# Design review: a minibinder against a Micromonospora acyl carrier protein

The target is an acyl carrier protein from an unclassified Micromonospora.

Target sequence: MRMTITEEVQQQIAAVCEVGLEEIDLAARLSDLPHMDSLRFVELVAWARDRWQIDLRWNTLLDVQTGHAFVDLIEAARGRDLPEQRPHPSPDLRPGL

Starting binder sequence: MSEEEEEKIKVLAEGIREQFERFDELLENPPGDPKYRRRFATLKKRFERMYFEMIEDIEDMTDEQLEKLFEMLFEAKKKFIKRIKKAAE

In silico complex, binder last:
């Protein structure tokens, strides 16, 4: 049986936050989820990019407030993007430093 | 890109560069139990990916979004360092 994007995201949030699936309410604010913090959110984003090979832009991610909004971004990105690698910046991306 | 936007990007990149140099020092001489070395290398890679992805998106950000980004980077860095130090004890 194949899981929906919503179900996968809920499971991953639970895994990243180290809580049971039943404690994750996708309608709640991400910041109110148990143990959620900025590092865990970064890990969640990295997972989603790898799972679906999509380009999630940080200027849109900064305004995501709920798990449902995060799912909506994933679905929108899958509708626009081909499964292609994002260009990798050089490790020397510190001009003038 | 305006001169003001270039200066903001330069300040952000300089601050991030300094943090990556500190992470590299910690990973070159990992404290504590060596079984955690691979986990910390993985966490560093995720933090570096976040940094490079954010750099690519900066040119489309408002000043408010840049402030949110800096605050998030600061908090994520503090949590990452805290995880490394806890594993060393």

All structures and outcomes here are computed predictions, and none has been checked by experiment.

## 1. Arg46Tyr + Lys68Glu

The starting design is the first baseline. Its Arg46, on helix 2, forms a salt bridge with target Glu43, while its Lys68, on helix 3, lies against target Leu62 and pairs with Asp63.

Predicted affinity falls sharply, and the variant cannot be placed reliably on the target. A glutamate facing target Asp63 is plausibly repelled, and tyrosine may fit poorly at position 46, but the effects cannot be separated.

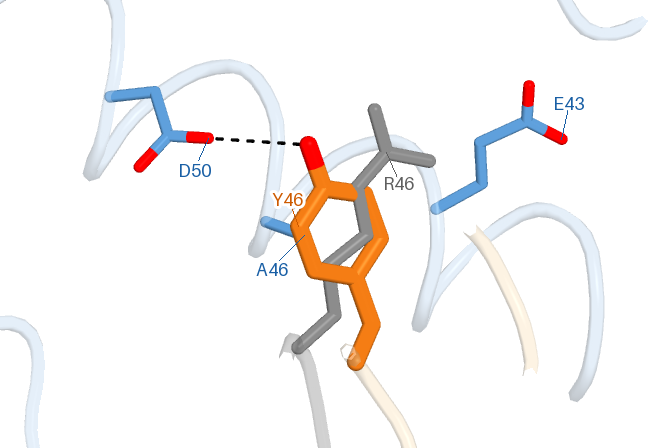
Arg46Tyr near target Glu43, Ala46 and Asp50, with the old side chain in gray, the new one in orange and target residues in blue. Dashes in these pictures mark polar contacts in a single prediction; the text follows the consensus of the predictions, so the two can differ.

## 2. Arg17Ala + Met54Ile

Binder Arg17, on helix 1, makes no lasting contact with the target. Met54, on helix 2, rests against target Trp58.

This variant is expected to be a weaker binder, and its binding mode is uncertain. The shorter, branched isoleucine may follow the tryptophan ring less well than flexible methionine, although Arg17Ala could contribute.

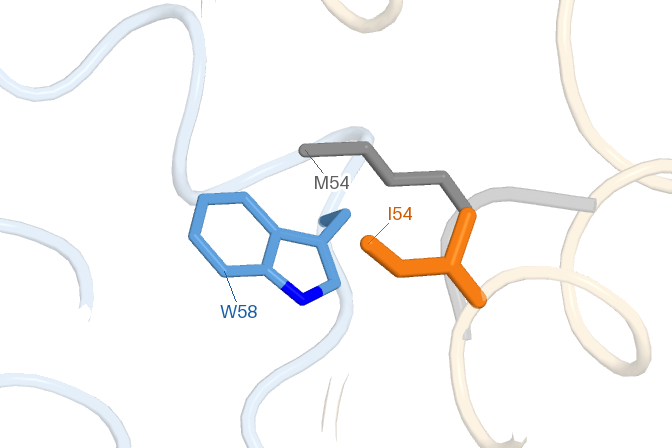
Met54Ile beside target Trp58.

## 3. Arg17Tyr + Lys68Glu

The binder's Arg17 has no regular target partner, whereas its Lys68 meets target Leu62 and Asp63.

Predicted binding is weaker, with no dependable placement from which to read contacts. Both variants carrying Lys68Glu lose ground, which is consistent with repulsion by target Asp63, though neither tests it alone.

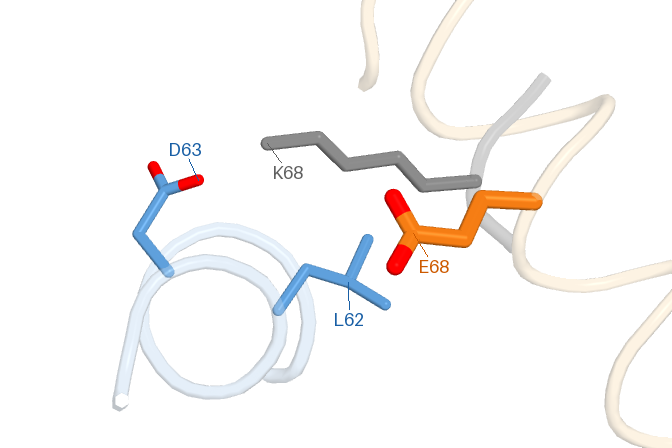
Lys68Glu overlaid on the baseline pose, with target Leu62 and Asp63.

## 4. Arg17Ala + Asp57Gln

Binder Arg17 lies outside the contact surface. Asp57, on helix 2, touches target Arg57 and Trp58, forming a salt bridge with the arginine and a hydrogen bond to the tryptophan's backbone.

Predicted affinity is about unchanged, and the baseline stays. Gln57 gives up the salt bridge but still touches target Arg57 and keeps the backbone hydrogen bond. Packing is redistributed: among other changes, binder Leu69 reaches target Trp58 as binder Met54 leaves it. A negative charge at position 57 appears dispensable, and Arg17Ala seems tolerated here.

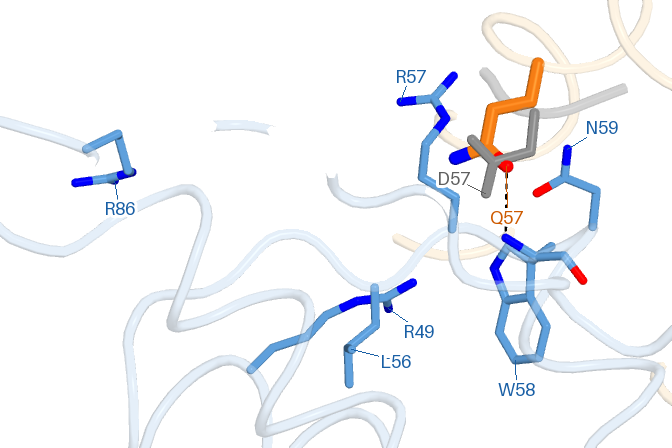
Asp57Gln among target residues including Arg57, Trp58 and Asn59.

## 5. Glu53Leu + Glu56Pro

Both positions are on binder helix 2. Glu53 lies along target Arg49 and forms a salt bridge with it, while Glu56 has no consistent partner.

The modelled interface deteriorates, and no clear binding geometry emerges. Leucine cannot pair with arginine's charge, and proline tends to disrupt a helix even where it touches no target residue. Either could explain the loss.

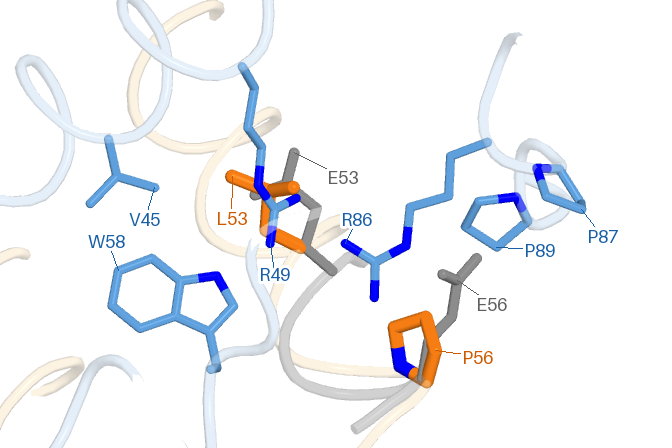
Glu53Leu + Glu56Pro overlaid on the baseline pose, near target Val45, Arg49 and Trp58.

## 6. Arg49Lys + Glu75Lys

The binder's Arg49, on helix 2, pairs with target Asp50. Its Glu75, on helix 3, touches target Ser38.

Together the substitutions are expected to reduce affinity greatly, and the complex is too uncertain to inspect. Arg49Lys preserves charge whereas Glu75Lys reverses it, so the latter is the likelier cause, on chemical grounds only.

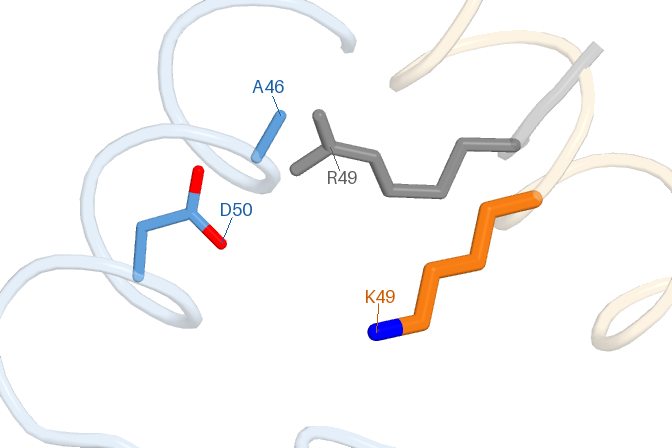
Arg49Lys near target Ala46 and Asp50.

## 7. Arg17Ala + Glu56Asp

Neither Arg17 nor Glu56 of the binder holds a persistent contact with the target.

Predicted affinity falls, so the starting design remains the baseline. The variant has no trustworthy placement, and the contacts offer no explanation. Aspartate favors helices less than glutamate does, so helix 2 may be less stable.

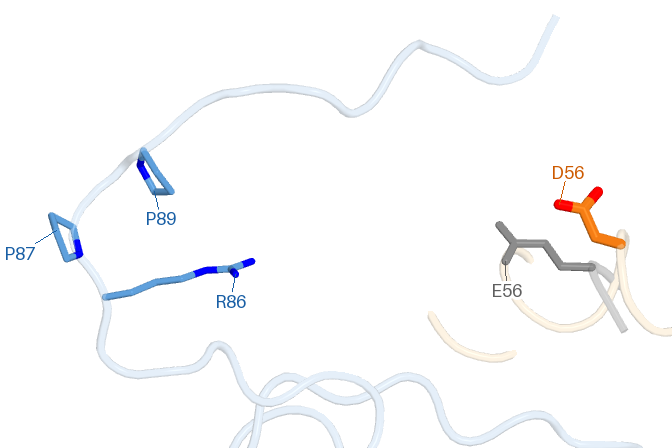
Glu56Asp with target Arg86, Pro87 and Pro89.

## 8. Arg46Ile + Phe47Leu

On binder helix 2, Arg46 pairs with target Glu43, and neighboring Phe47 has no stable hold on the target.

The modelled interface improves greatly, and this variant becomes the baseline. Ile46 sits against target Val42 and Ala46, and Leu47 reaches target Leu39. The binder shifts, bringing its Leu69 onto target Trp58 and its Met72 onto target Phe41. In exchange, binder Arg49 loses its salt bridge to target Asp50, and binder Glu53 and Met54 stop packing against target Arg49 and Trp58, respectively.

Aliphatic side chains probably suit this nonpolar stretch of target helix, repaying the lost charge pairs with buried surface. Neither substitution can take sole credit. The result also suggests that losing the salt bridge at position 46 does not by itself explain variant 1.

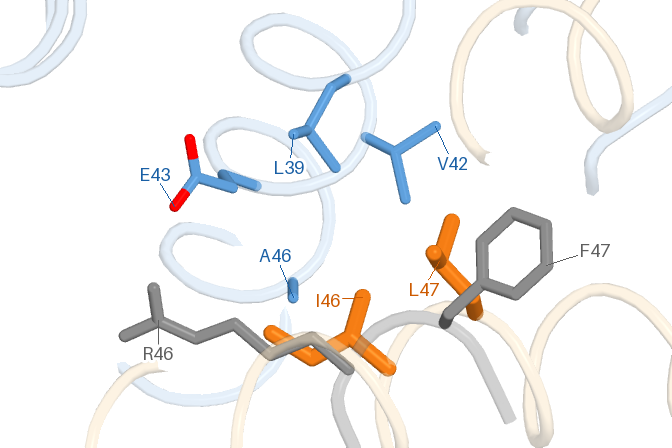
Arg46Ile + Phe47Leu with target Leu39, Val42, Glu43 and Ala46.

## 9. Glu6Arg + Pro31Asn

Glu6 is on binder helix 1 and Pro31 is in a loop. Neither engages the target consistently.

Predicted binding is stronger, and both substitutions join Arg46Ile + Phe47Leu in the baseline. The new residues also stay off the target, but binder Arg49 now lies against target Arg49, and binder Met72 adds target Val42. The effect is presumably indirect, perhaps through a small adjustment of the binder's helices.

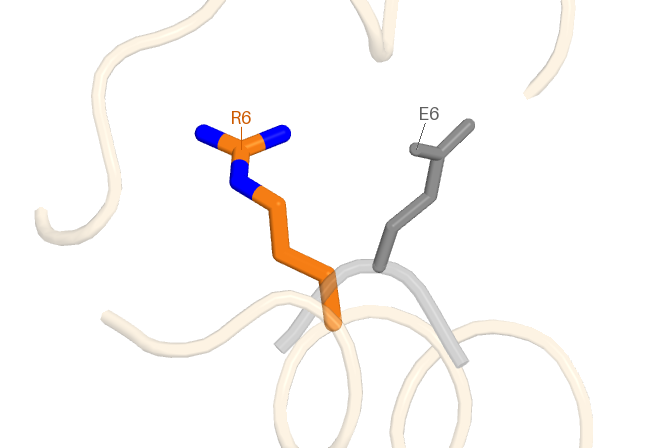
Glu6Arg, with no target residue near enough to be drawn.

## 10. Arg49Lys + Asp57Glu

In the new baseline, binder Arg49 touches target Arg49 despite their like charges, and binder Asp57 only grazes target Arg57.

Predicted affinity holds about level, and neither substitution is kept. Lys49 stays near the target's positive charge but no longer packs there. Glu57 reaches target Arg57 and Trp58 and hydrogen-bonds to the latter's backbone, while binder Arg39 pairs with target Glu18. The gains and losses may cancel, or each may matter little.

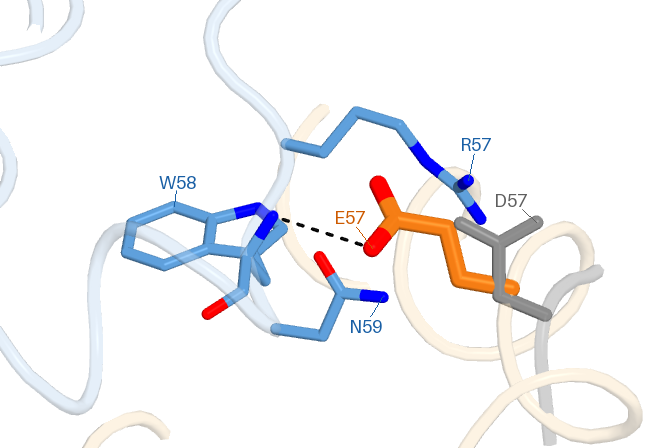
Asp57Glu beside target Arg57, Trp58 and Asn59.

## 11. Thr42Lys + Asp57Glu

Binder Thr42, on helix 2, lacks a regular target contact, and Asp57 just brushes target Arg57.

There is no appreciable change in predicted binding, so the baseline stands. Lys42 finds no partner. Glu57 makes the same contacts as in variant 10 and adds a salt bridge to target Arg57. Such polar contacts may earn little because water competes for them.

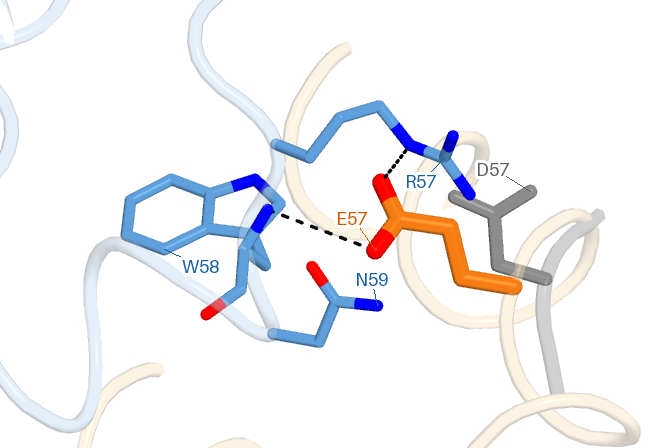
Asp57Glu with target Arg57, Trp58 and Asn59.

## 12. Glu5Leu + Asp57Glu

Binder Glu5, early in helix 1, is outside the interface, while Asp57 is in marginal contact with target Arg57.

The pair is expected to reduce affinity. Leu5 stays off the target, and Glu57 pairs with target Arg57 and hydrogen-bonds to the backbone of Trp58 and Asn59. Binder Leu43 and Met61 gain packing, but Leu69 leaves target Trp58 and Met72 leaves target Phe41. Since Asp57Glu appears in two neutral variants, an indirect effect of Glu5Leu on this aromatic patch is the more plausible cause.

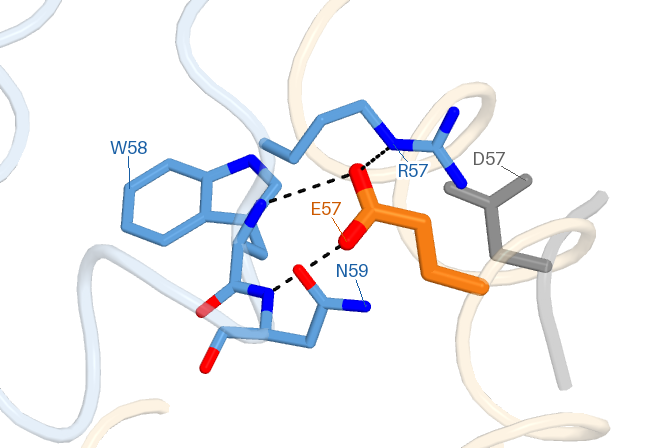
Asp57Glu near target Arg57, Trp58 and Asn59.

## 13. Lys10Ser + Asp57Glu

Lys10, on binder helix 1, has no lasting target contact, and Asp57 again starts at the fringe of target Arg57.

Predicted affinity falls steeply. Ser10 has no partner, and Glu57 touches only target Arg57. Binder Asp60 and Met61 pick up contacts nearby, but Met72 loses target Val42 and Trp58. Serine may destabilize helix 1 and so disturb the central packing, although the contacts at the substituted sites do not explain so large a loss.

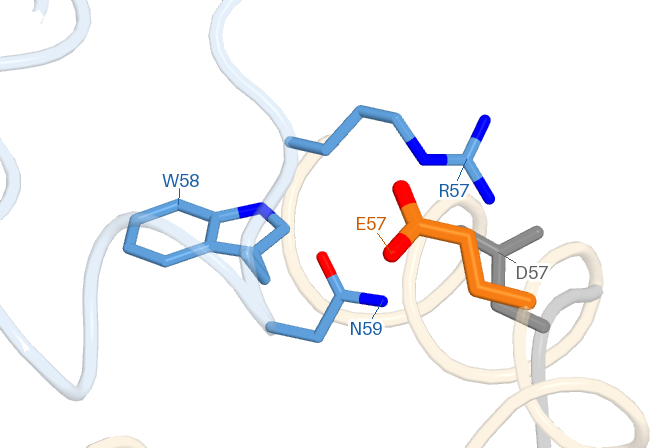
Asp57Glu alongside target Arg57, Trp58 and Asn59.

## 14. Leu47Phe + Glu53Arg

Binder Leu47 rests on target Leu39. Glu53 forms a salt bridge with target Arg49 and both touches and hydrogen-bonds to target Trp58.

This variant is expected to be a far weaker binder. Phe47 still meets target Leu39, but Arg53 abandons the glutamate's partners and pairs with target Asp55, close to the positive target Arg57. Charge reversal is a likely cause, though restoring phenylalanine may also undo part of the gain in variant 8.

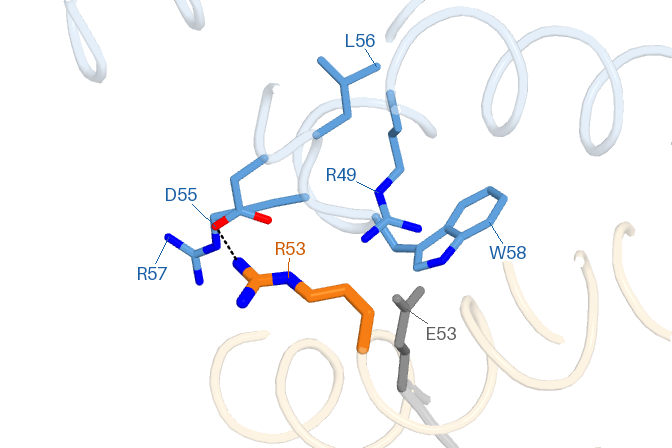
Glu53Arg among target Arg49, Asp55, Arg57 and Trp58.

## 15. Leu69Asp + Arg83Lys

On binder helix 3, Leu69 covers target Trp58 and Leu62. Arg83 lies against target Leu39 and pairs with Glu43, near the like-charged Arg40.

The modelled interface deteriorates badly. Asp69 trades the nonpolar packing for a hydrogen bond to the backbone of target Asn59. Lys83 keeps target Leu39 and moves its salt bridge to target Asp37. Putting a carboxylate at a hydrophobic site is probably the costlier change.

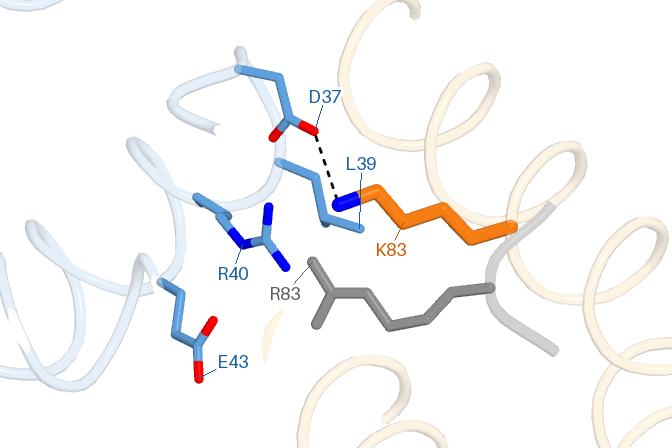
Arg83Lys with target Asp37, Leu39, Arg40 and Glu43.

## 16. Glu75Tyr + Ala76Lys

Binder Glu75 makes only glancing contact with target Ser38. Next to it on helix 3, Ala76 sits against target Ser38 and Leu39.

Predicted binding is much weaker, and the binder's position on the target is unresolved. Lysine probably cannot fit where alanine lets the helices approach closely. Glu75Tyr may contribute, as variant 6 also replaces that glutamate and fares poorly.

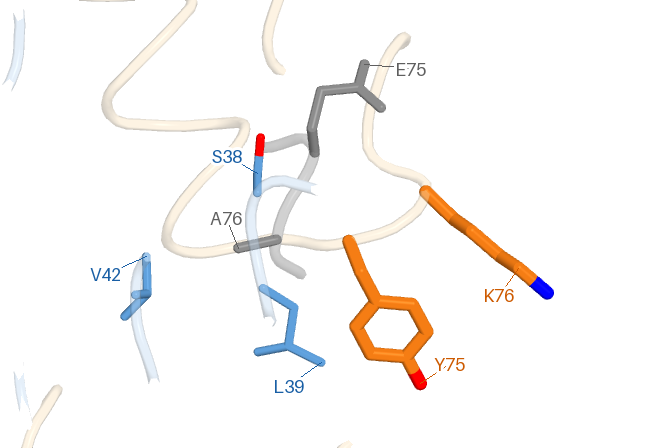
Glu75Tyr + Ala76Lys overlaid on the baseline pose, with target Ser38, Leu39 and Val42.

## 17. Glu53Gly + Arg83Phe

Binder Glu53 engages target Arg49 and Trp58, and binder Arg83 engages target Leu39 and Glu43. Each combines packing with a salt bridge.

Predicted affinity falls by a wide margin. Neither Gly53 nor Phe83 holds on to the target, and binder Met72 loses target Val42. Renewed contacts from binder Arg49 and Asp57 do not compensate. The lost charge pairs are a likely reason, and glycine may also loosen helix 2.

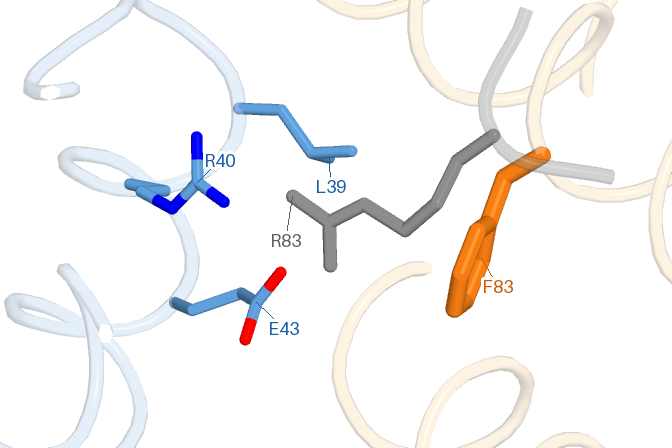
Arg83Phe near target Leu39, Arg40 and Glu43.

## 18. Met72Tyr + Ala76Val

Binder Met72 nestles among target Phe41, Val42 and Trp58. One helical turn away, Ala76 meets target Ser38 and Leu39.

The substitutions are expected to reduce affinity severely. Tyr72 keeps methionine's partners, adds target Ser38 and Leu62, and hydrogen-bonds to the Ser38 backbone. Val76 touches target Ser38 and bonds to it through its own backbone, but loses Leu39. Elsewhere, binder Glu53 no longer packs against target Trp58, nor binder Gln65 against target Leu62. The bulkier pair may wedge the surfaces apart despite the added local contacts.

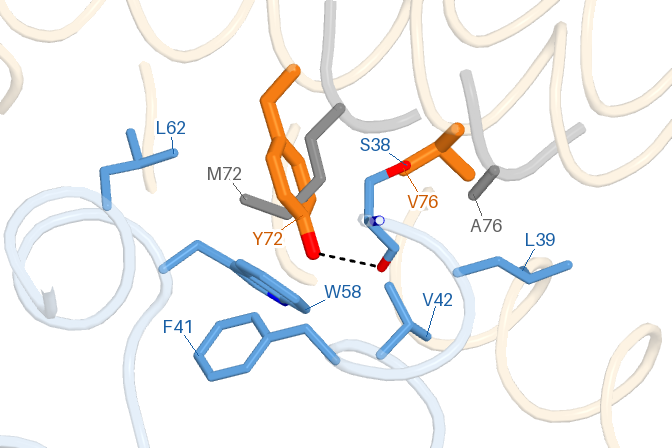
Met72Tyr + Ala76Val with target Ser38, Leu39, Phe41, Val42, Trp58 and Leu62.

## Final design and what the predictions favor

The best design is variant 9, which carries Glu6Arg + Pro31Asn + Arg46Ile + Phe47Leu. Its complex is modelled with confidence, and its predicted binding is far stronger than that of the starting design.

Final sequence: MSEEEREKIKVLAEGIREQFERFDELLENPNGDPKYRRRFATLKKILERMYFEMIEDIEDMTDEQLEKLFEMLFEAKKKFIKRIKKAAE

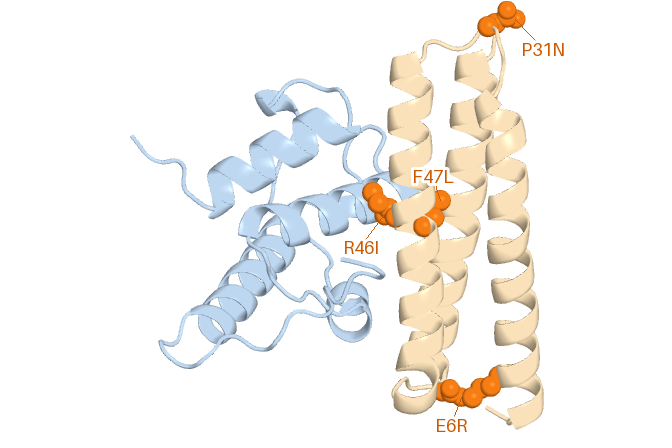
The final complex, with the target in pale blue, the binder in pale orange and side chains that differ from the start as orange spheres.

The predictions favor an aliphatic face on binder helices 2 and 3, covering target Leu39, Phe41, Val42, Ala46, Trp58 and Leu62. Binder Ile46 and Leu47 together give the largest predicted gain, and Met50, Leu69 and Met72 continue that surface, with a small alanine at position 76. Around it, the models favor a glutamate at binder position 53 for target Arg49 and Trp58, and an arginine at 83 for target Glu43 and Leu39.

The predictions argue against acids at binder positions 68 and 69, added bulk at 72 and 76, replacement of Glu53 or Glu75, and poor helix formers in helix 2. Extra polar contacts from position 57 bring no evident benefit. Substitutions away from the interface accompany both gains and losses in predicted affinity, so helix 1 should not be treated as freely changeable. Because every variant changes two residues, each single-position preference remains an inference.